Tuning a nanobody against a sesame gag-domain protein

The target is a retrotransposon gag domain-containing protein from Sesamum, possibly just one domain of it. The site combines helices and loops, with hydrophobic side chains beside an acidic glutamate.

Target sequence: MGAPVEEQPGISFTEEVMKNELPVNYRTPAVAGYDGTTDPQEHLSRFENAALLHRYTDGIKCRVFVTTFARAAQQWFNQLPPAVIGNFREFHSLFLHSSQAAGSIRRPS

Starting nanobody: QVQLVESGGGVVQPGRSLRLSCAASGFTSSILIMGWYRQAPGKQRELVASILVFSGRTNYADSVKGRFTISRDNSKNTMYLQMNSLKPEDTAVYYCATYQFGFGGYGNAQHWGQGTQVTVSS

Modelled complex:
Amino acid sequence: MGAPVEEQPGISFTEEVMKNELPVNYRTPAVAGYDGTTDPQEHLSRFENAALLHRYTDGIKCRVFVTTFARAAQQWFNQLPPAVIGNFREFHSLFLHSSQAAGSIRRPS
Amino acid sequence: QVQLVESGGGVVQPGRSLRLSCAASGFTSSILIMGWYRQAPGKQRELVASILVFSGRTNYADSVKGRFTISRDNSKNTMYLQMNSLKPEDTAVYYCATYQFGFGGYGNAQHWGQGTQVTVSS
């Protein structure tokens, strides 16, 4: 029952991003989940440090970064148009711009 | 109040062209993604084309590649869809859509226009 799904509907990543296979010894990064209520810049910085440590390639960074999302952040990602993210630079910019609000506002948990 | 106004729809013969426009107003933050969707009677709404505003990278449905071109006016929040070599299968209501601000429920991820009808018939 652990076989990979061969087809996935409406993925917001381009085919080039999706072609990146996870490393054989892949481990989930030790980065706290992001639910859309805390500092997005801090979350991104912590993720990039983990990505550097594990030497993720660009496409792997995209695919792994989404696994850190929960709640509002996951809902935001699920509503993106198909194939809108072609590399991590685009994901990085989209994530930060999508979290903009007047001032640095933290949501109560 | 966010407003998206489509224009340029009509009835045309196969092989002809149309240009749709979408004027966006009332946004309090930057629009990040703009796109065109279409819905034919009895079908699900489908993405036709999108543009990632800050990089300009475009994406198209396979059914329209090479025939349709999405573009935007860099000085305004106005988006266009140039539709060439139109086919009867392109008949649908065309909607413009924007993503503006995604976290925290501010109007969700998308805003939609009212739609403009495109009919391709002989």

All structures and outcomes here come from computation, and none was measured in the lab. Each step mutates the baseline, the best design so far. Numbering runs sequentially along each chain, without an antibody scheme, and residues belong to the nanobody unless marked as the target's.

1. What does L32P+I33V+G102R+Q110R do? In CDR1, Leu32 rests on target Leu94, His97 and Ser98, and Ile33 on target Pro81, Val84 and Leu94. In CDR3, Gly102 and Gln110 only graze the surface. Predicted binding is about the same, so the baseline stays. In a shifted pose, Pro32 and Val33 touch less, perhaps offset by hydrogen bonds from Arg110 and Ser55 to target Gln79 and Glu90, respectively.

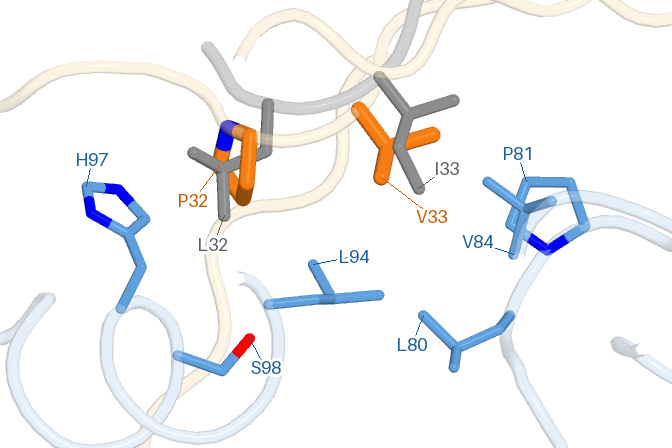
I33V and L32P near target Pro81, Val84, Leu94 and His97, with old side chains gray, new ones orange and target residues blue. The close-ups each come from a single predicted structure, whose polar contacts are dashed; a bond that most other predictions lack is treated as absent in the text.

2. How does Q100E fare? Gln100, in CDR3, has no lasting target contact. The calculation shows no real preference, and the mutation is left out. The glutamate finds no partner either, which may explain this, although Phe101 slips off target Ser98.

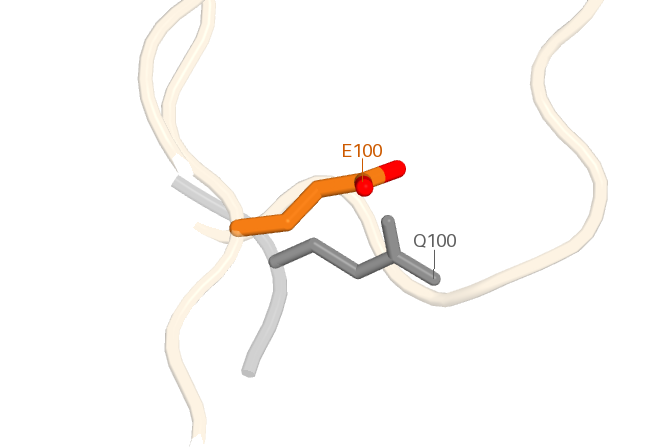
Q100E, with no target residue near enough to draw.

3. What about F101L next door? Phe101 lies against target Ser98. Predicted affinity hardly moves, and phenylalanine stays. Leucine just brushes target Trp76, Ser98 and Ala101, suggesting that the ring contributes little in this pose.

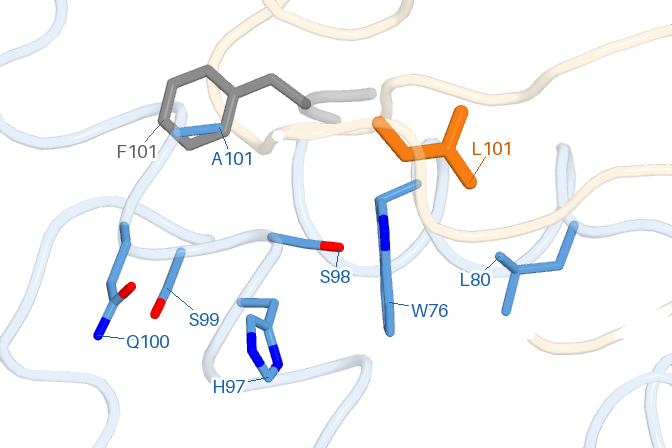
F101L beside target Trp76, Ser98 and Ala101.

4. What comes of L52Y+G102H? Leu52, in CDR2, touches target Glu90, while Gly102 skims target Ser98. The pair is strongly disfavored by the calculation, which cannot place the nanobody reliably. Both side chains grow, so crowding at either position is plausible.

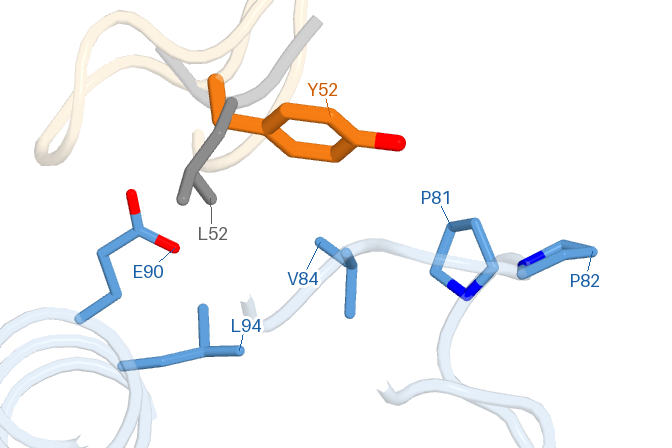
L52Y near target Val84, Glu90 and Leu94.

5. Where does L32N+R57Y lead? Leu32 covers target Leu94, while Arg57 in CDR2 forms a salt bridge with target Glu90 and a hydrogen bond to the backbone of target Val84. Predicted binding is weaker, with no dependable pose. Losing either the hydrophobic contact or the charge pair could be responsible.

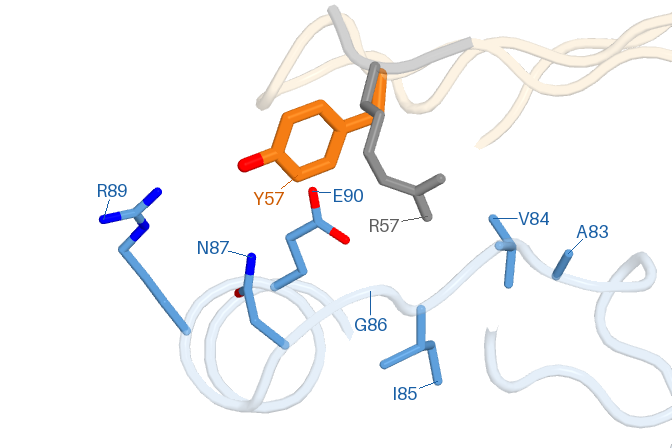
R57Y laid onto the earlier pose, near target Val84 and Glu90.

6. What happens with Y99L? Tyr99, in CDR3, leans on target Gln79 and Pro81. The variant comes out behind in the prediction. Its placement is too uncertain for contacts to explain why, though branched leucine may fit this spot less well than a flat ring.

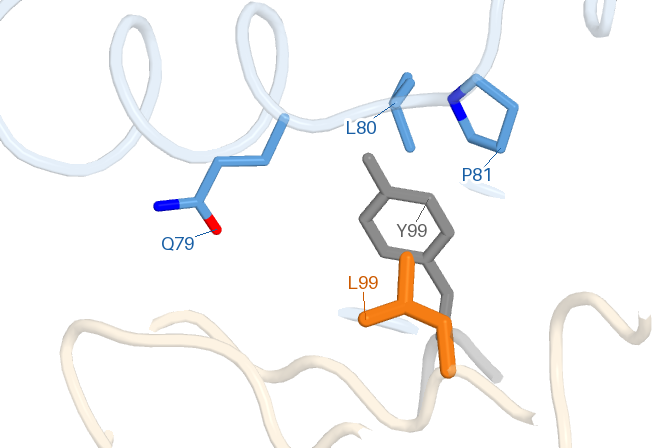
Y99L beside target Gln79, Leu80 and Pro81.

7. How does F54L+R57M+Y99I+F103T compare? Phe54 in CDR2 meets target Glu90, Ser93 and Leu94, Arg57 supplies the salt bridge, and Tyr99 touches target Pro81. Phe103 in CDR3 nestles among target Tyr34, Trp76 and Phe95. Predicted affinity is far lower, and no clear pose emerges. Three rings and a charge vanish together, so the cost cannot be apportioned.

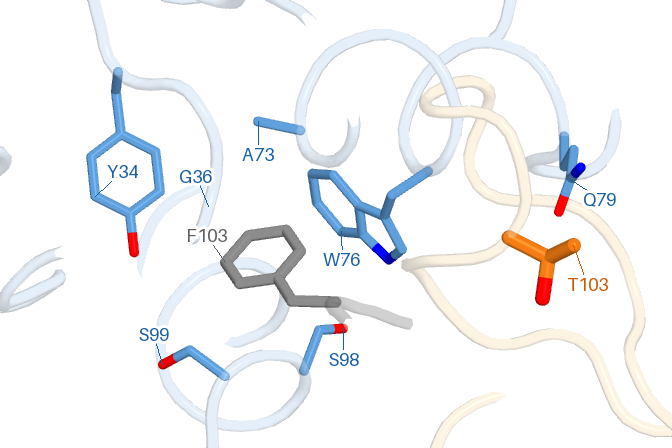
F103T overlaid on the earlier pose, near target Tyr34, Gly36 and Trp76.

8. What is the effect of N59F+Q110R? Asn59, in CDR2, hydrogen-bonds to the backbone of target Pro82, and Gln110 grazes target Gln79. Predicted binding is stronger, and both mutations enter the baseline. Phe59 lies over target Pro82 and Ala83, Ser55 gains a hydrogen bond to target Glu90, and Arg110 has no steady partner. An aromatic ring against proline is a plausible benefit, though neither mutation is tested alone.

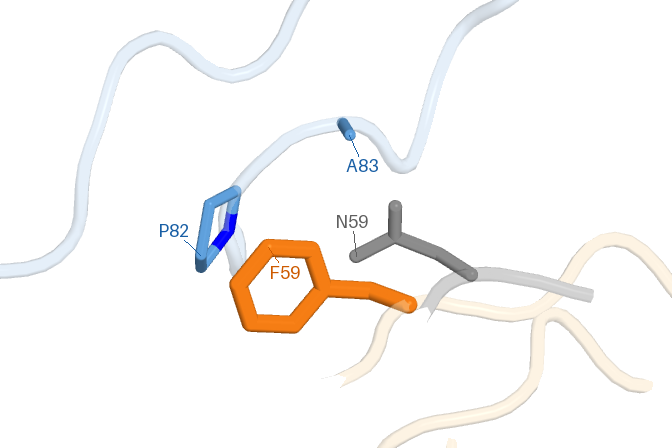
N59F beside target Pro82 and Ala83.

9. What follows from S30N+L32P+F54V+F103W? Ser30 in CDR1 has no regular contact, Leu32 and Phe54 flank target Leu94, and Phe103 sits among the target's aromatic rings. The set is favored by the calculation and carried forward. The pose shifts, taking Trp103 to target Thr38, Asp39 and Pro40, with a backbone hydrogen bond to target Gln100. Pro32 keeps leucine's partners, Asn30 stays free, and Leu52 reaches target Leu94 as Val54 leaves it. The gain may reflect this overall reseating.

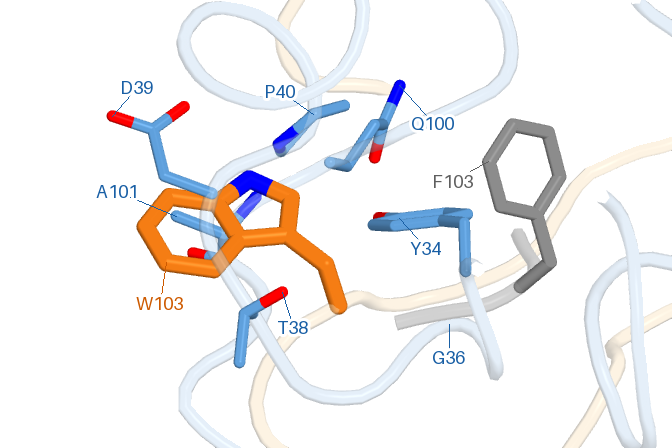
F103W with the old binder laid onto the new pose, near target Tyr34, Thr38, Pro40 and Gln100.

10. What does P32Y+R110H change? Pro32 sits against target Leu94, His97 and Ser98, while Arg110 now brushes target Gln79. The pair is expected to hurt. Tyr32 retains only target His97, His110 finds no partner, and the shifted nanobody loses some contact with target Pro81. Tyrosine may be too bulky for this helix face.

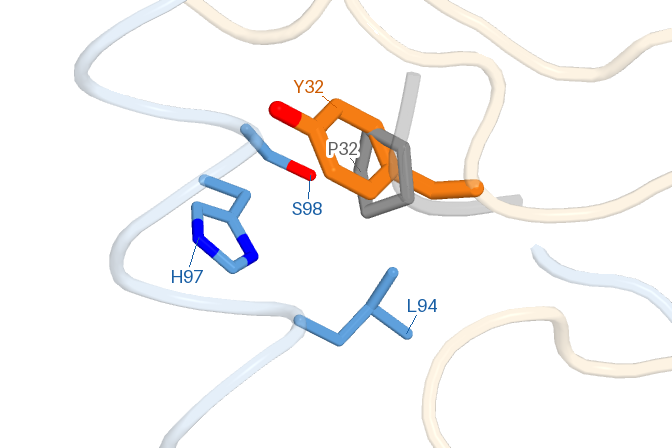
P32Y beside target Leu94, His97 and Ser98.

11. How does G102R do alone? Gly102 lightly touches target Gly36 and Gln100. The prediction is roughly a tie, so glycine stays. Arg102 reaches target Ala102 and new contacts form elsewhere, but Phe101 loses target Phe95, so gains and losses may cancel.

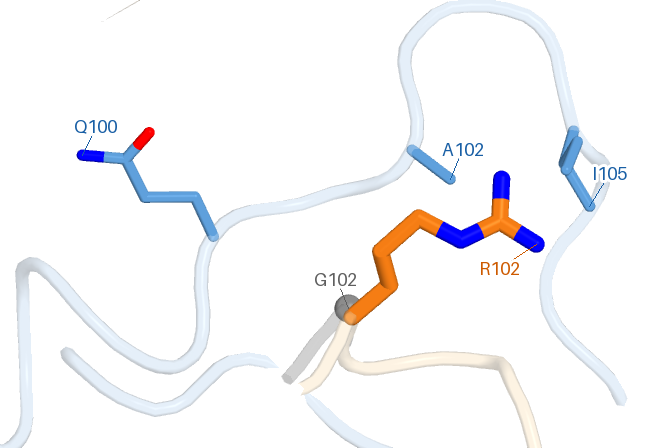
G102R near target Gln100, Ala102 and Ile105.

12. What about F59L+F101V+G104D+Y106H? Phe59 covers target Pro82, and Phe101 now occupies the target's aromatic cluster. Further along CDR3, Gly104 makes a backbone hydrogen bond with target Thr37, and Tyr106 meets target Arg106. Predicted binding is much weaker. In an altered pose, Leu59 touches only target Ala83 and Val101 only target Trp76, while Asp104 and His106 disengage. The thinner CDR3 interface is a likely contributor.

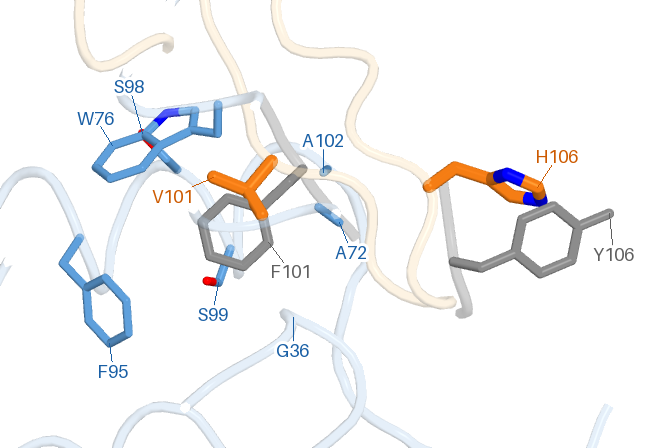
F101V and Y106H, with target Trp76, Phe95 and Ala102.

13. What does R57Y do by itself? Arg57 contacts target Thr14 and Val84 and pairs with target Glu90. The variant falls far behind in the prediction and has no trustworthy pose. This single mutation isolates position 57, where tyrosine probably cannot replace arginine's positive charge and flexible reach.

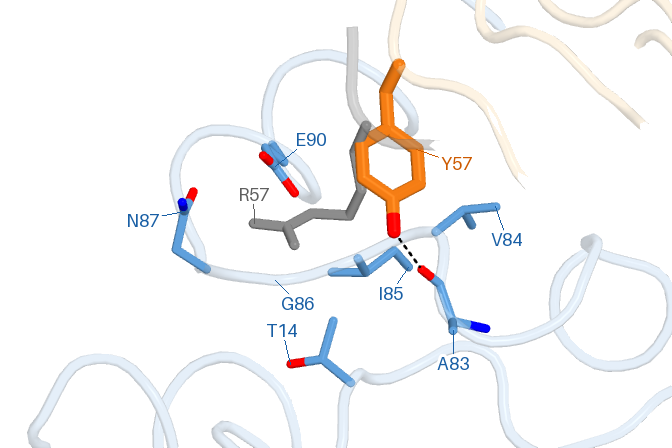
R57Y near target Thr14, Val84 and Glu90.

14. How does R57M+F59H+Y106L+R110T turn out? Arg57 holds the salt bridge, Phe59 and Tyr106 meet target Pro82 and Arg106, and Arg110 skims target Gln79. Predicted affinity drops sharply, leaving the placement unresolved. Methionine is long but uncharged, which fits step 13, although the other mutations may share the cost.

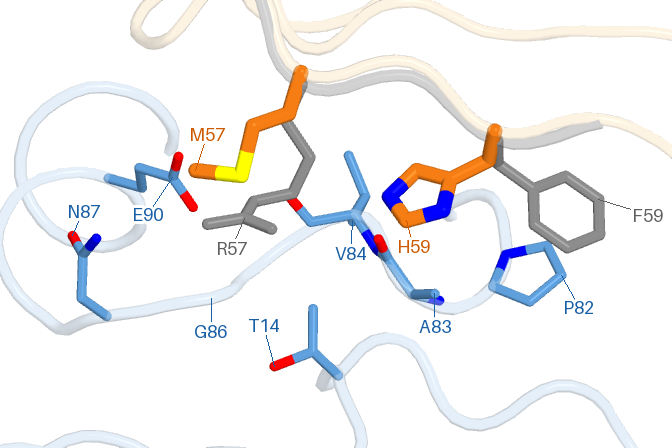
R57M and F59H laid onto the earlier pose, near target Pro82, Val84 and Glu90.

15. What results from I33L+L52Y+Y99R+Q100Y? Ile33 and Leu52 share target Val84 and Leu94, Tyr99 lines target Gln79 through Pro81, and Gln100 makes only glancing contacts. The calculation strongly disfavors the set and settles on no pose. As in step 4, Tyr52 might crowd the hydrophobic patch, but neither step isolates it.

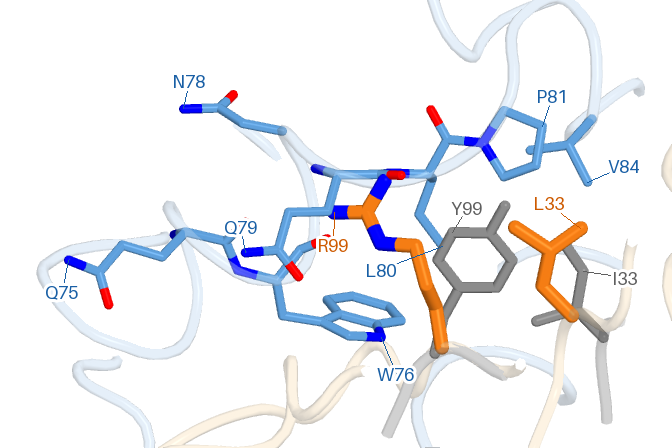
Y99R and I33L overlaid on the earlier pose, near target Gln79, Pro81 and Val84.

16. Where does P32L+S55T+Q100E+W103F land? Pro32 rests on the target helix, Ser55 hydrogen-bonds to target Glu90, Gln100 grazes the surface, and Trp103 reaches target Pro40 and its neighbors. It is expected to hurt considerably. Without a reliable pose the cause is unclear, though undoing half of step 9 may separate mutations that work together.

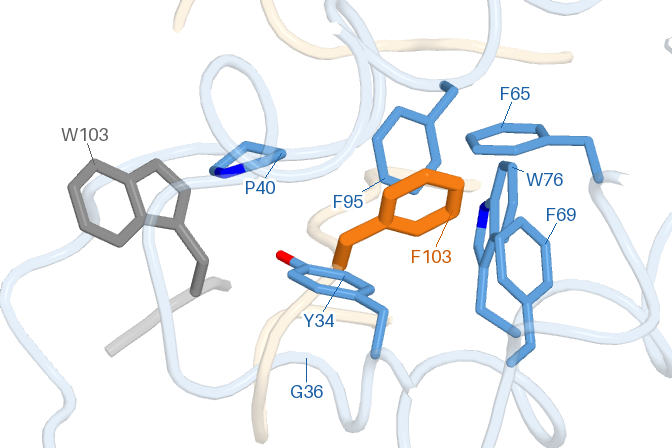
W103F laid onto the earlier pose, near target Tyr34, Pro40, Trp76 and Phe95.

17. What does R57K+F59L+F101Y+G102R bring? Arg57 pairs with target Glu90, Phe59 covers target Pro82, Phe101 sits in the aromatic cluster, and Gly102 skims target Gly36. Predicted binding is far weaker, with no convincing placement. Keeping a positive charge at position 57 is not enough in this combination, but lysine cannot be singled out.

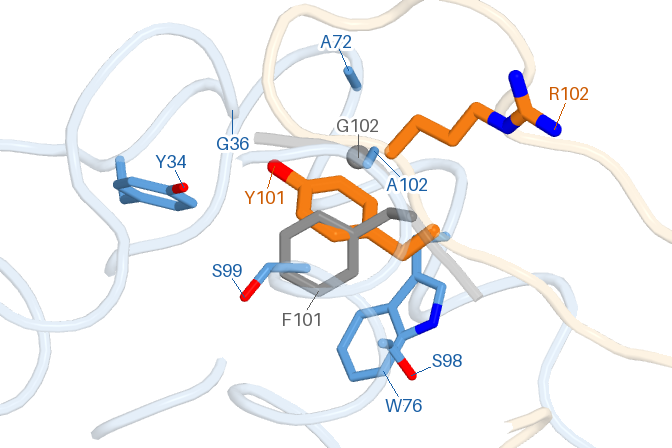
F101Y and G102R near target Tyr34, Trp76 and Ser98.

18. How does Y99S play out? Tyr99 lies along target Gln79, Leu80 and Pro81. It comes out ahead in the prediction and becomes the baseline. Ser99 itself makes no steady contact, but the pose shifts: Phe101 leaves target Tyr34 and Trp76, while Val2, Phe27 and the Thr28 backbone engage target Ala102. A small polar residue may allow a reseating that larger ones do not, although leucine was tried on an earlier baseline, and isoleucine and arginine only in combinations.

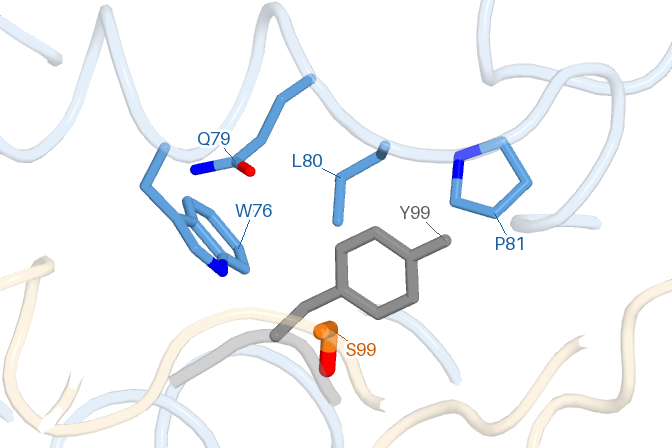
Y99S near target Trp76, Gln79, Leu80 and Pro81.

19. What happens with N30S+W103F? Asn30 now hydrogen-bonds to target His97, and Trp103 fills the aromatic cluster, hydrogen-bonding to target Tyr34. Predicted affinity is lower, so the baseline holds. Ser30 still bonds to target His97, and Phe103 stays in the cluster but lacks tryptophan's ring NH. The missing bond to target Tyr34 may matter, as may a pose shift that removes contacts with target Ala102.

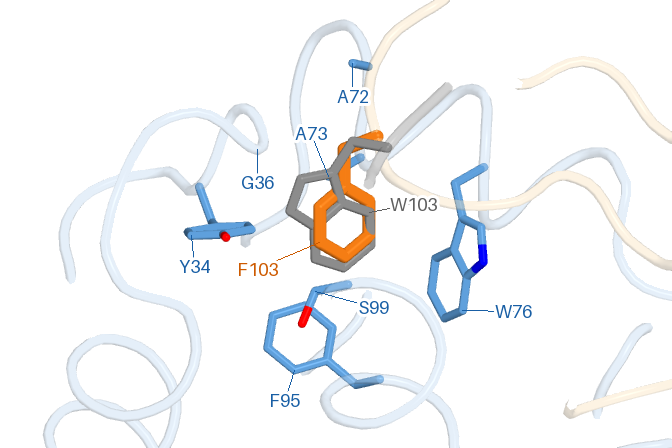
W103F among target Tyr34, Trp76 and Phe95.

The best design comes from step 18 and carries S30N+L32P+F54V+N59F+Y99S+F103W+Q110R. Its predicted binding is far stronger than the starting nanobody's, and its interface is modelled with confidence.

Final sequence: QVQLVESGGGVVQPGRSLRLSCAASGFTSNIPIMGWYRQAPGKQRELVASILVVSGRTFYADSVKGRFTISRDNSKNTMYLQMNSLKPEDTAVYYCATSQFGWGGYGNARHWGQGTQVTVSS

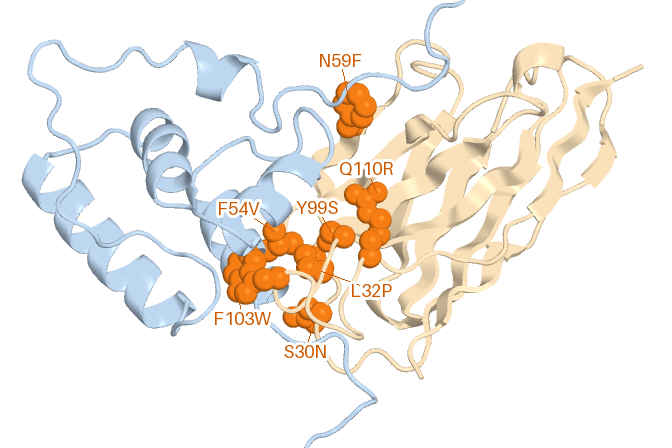
The final complex, with the target pale blue, the nanobody pale orange and side chains that differ from the start as orange spheres.

What does this target want? The predictions most clearly favor Arg57 opposite target Glu90, with Ser55 adding a hydrogen bond. Beside them, medium-sized hydrophobic Ile33 and Leu52 cover target Val84 and Leu94. The favored designs also put compact Pro32 against the helix, aromatic Phe59 on target Pro82, and, in the final pose, Trp103 among target Tyr34, Trp76 and Phe95, though each arrived with other mutations. Small Ser99 is favored in its own right, apparently letting CDR1 reach the loop around target Ala102.

The calculations argue against tyrosine at position 57 and, on the starting design, leucine at 99. With less certainty, because the evidence comes from combinations, they also discourage other replacements for Arg57, bulky tyrosine at 32 or 52, and shrinking several aromatic side chains at once.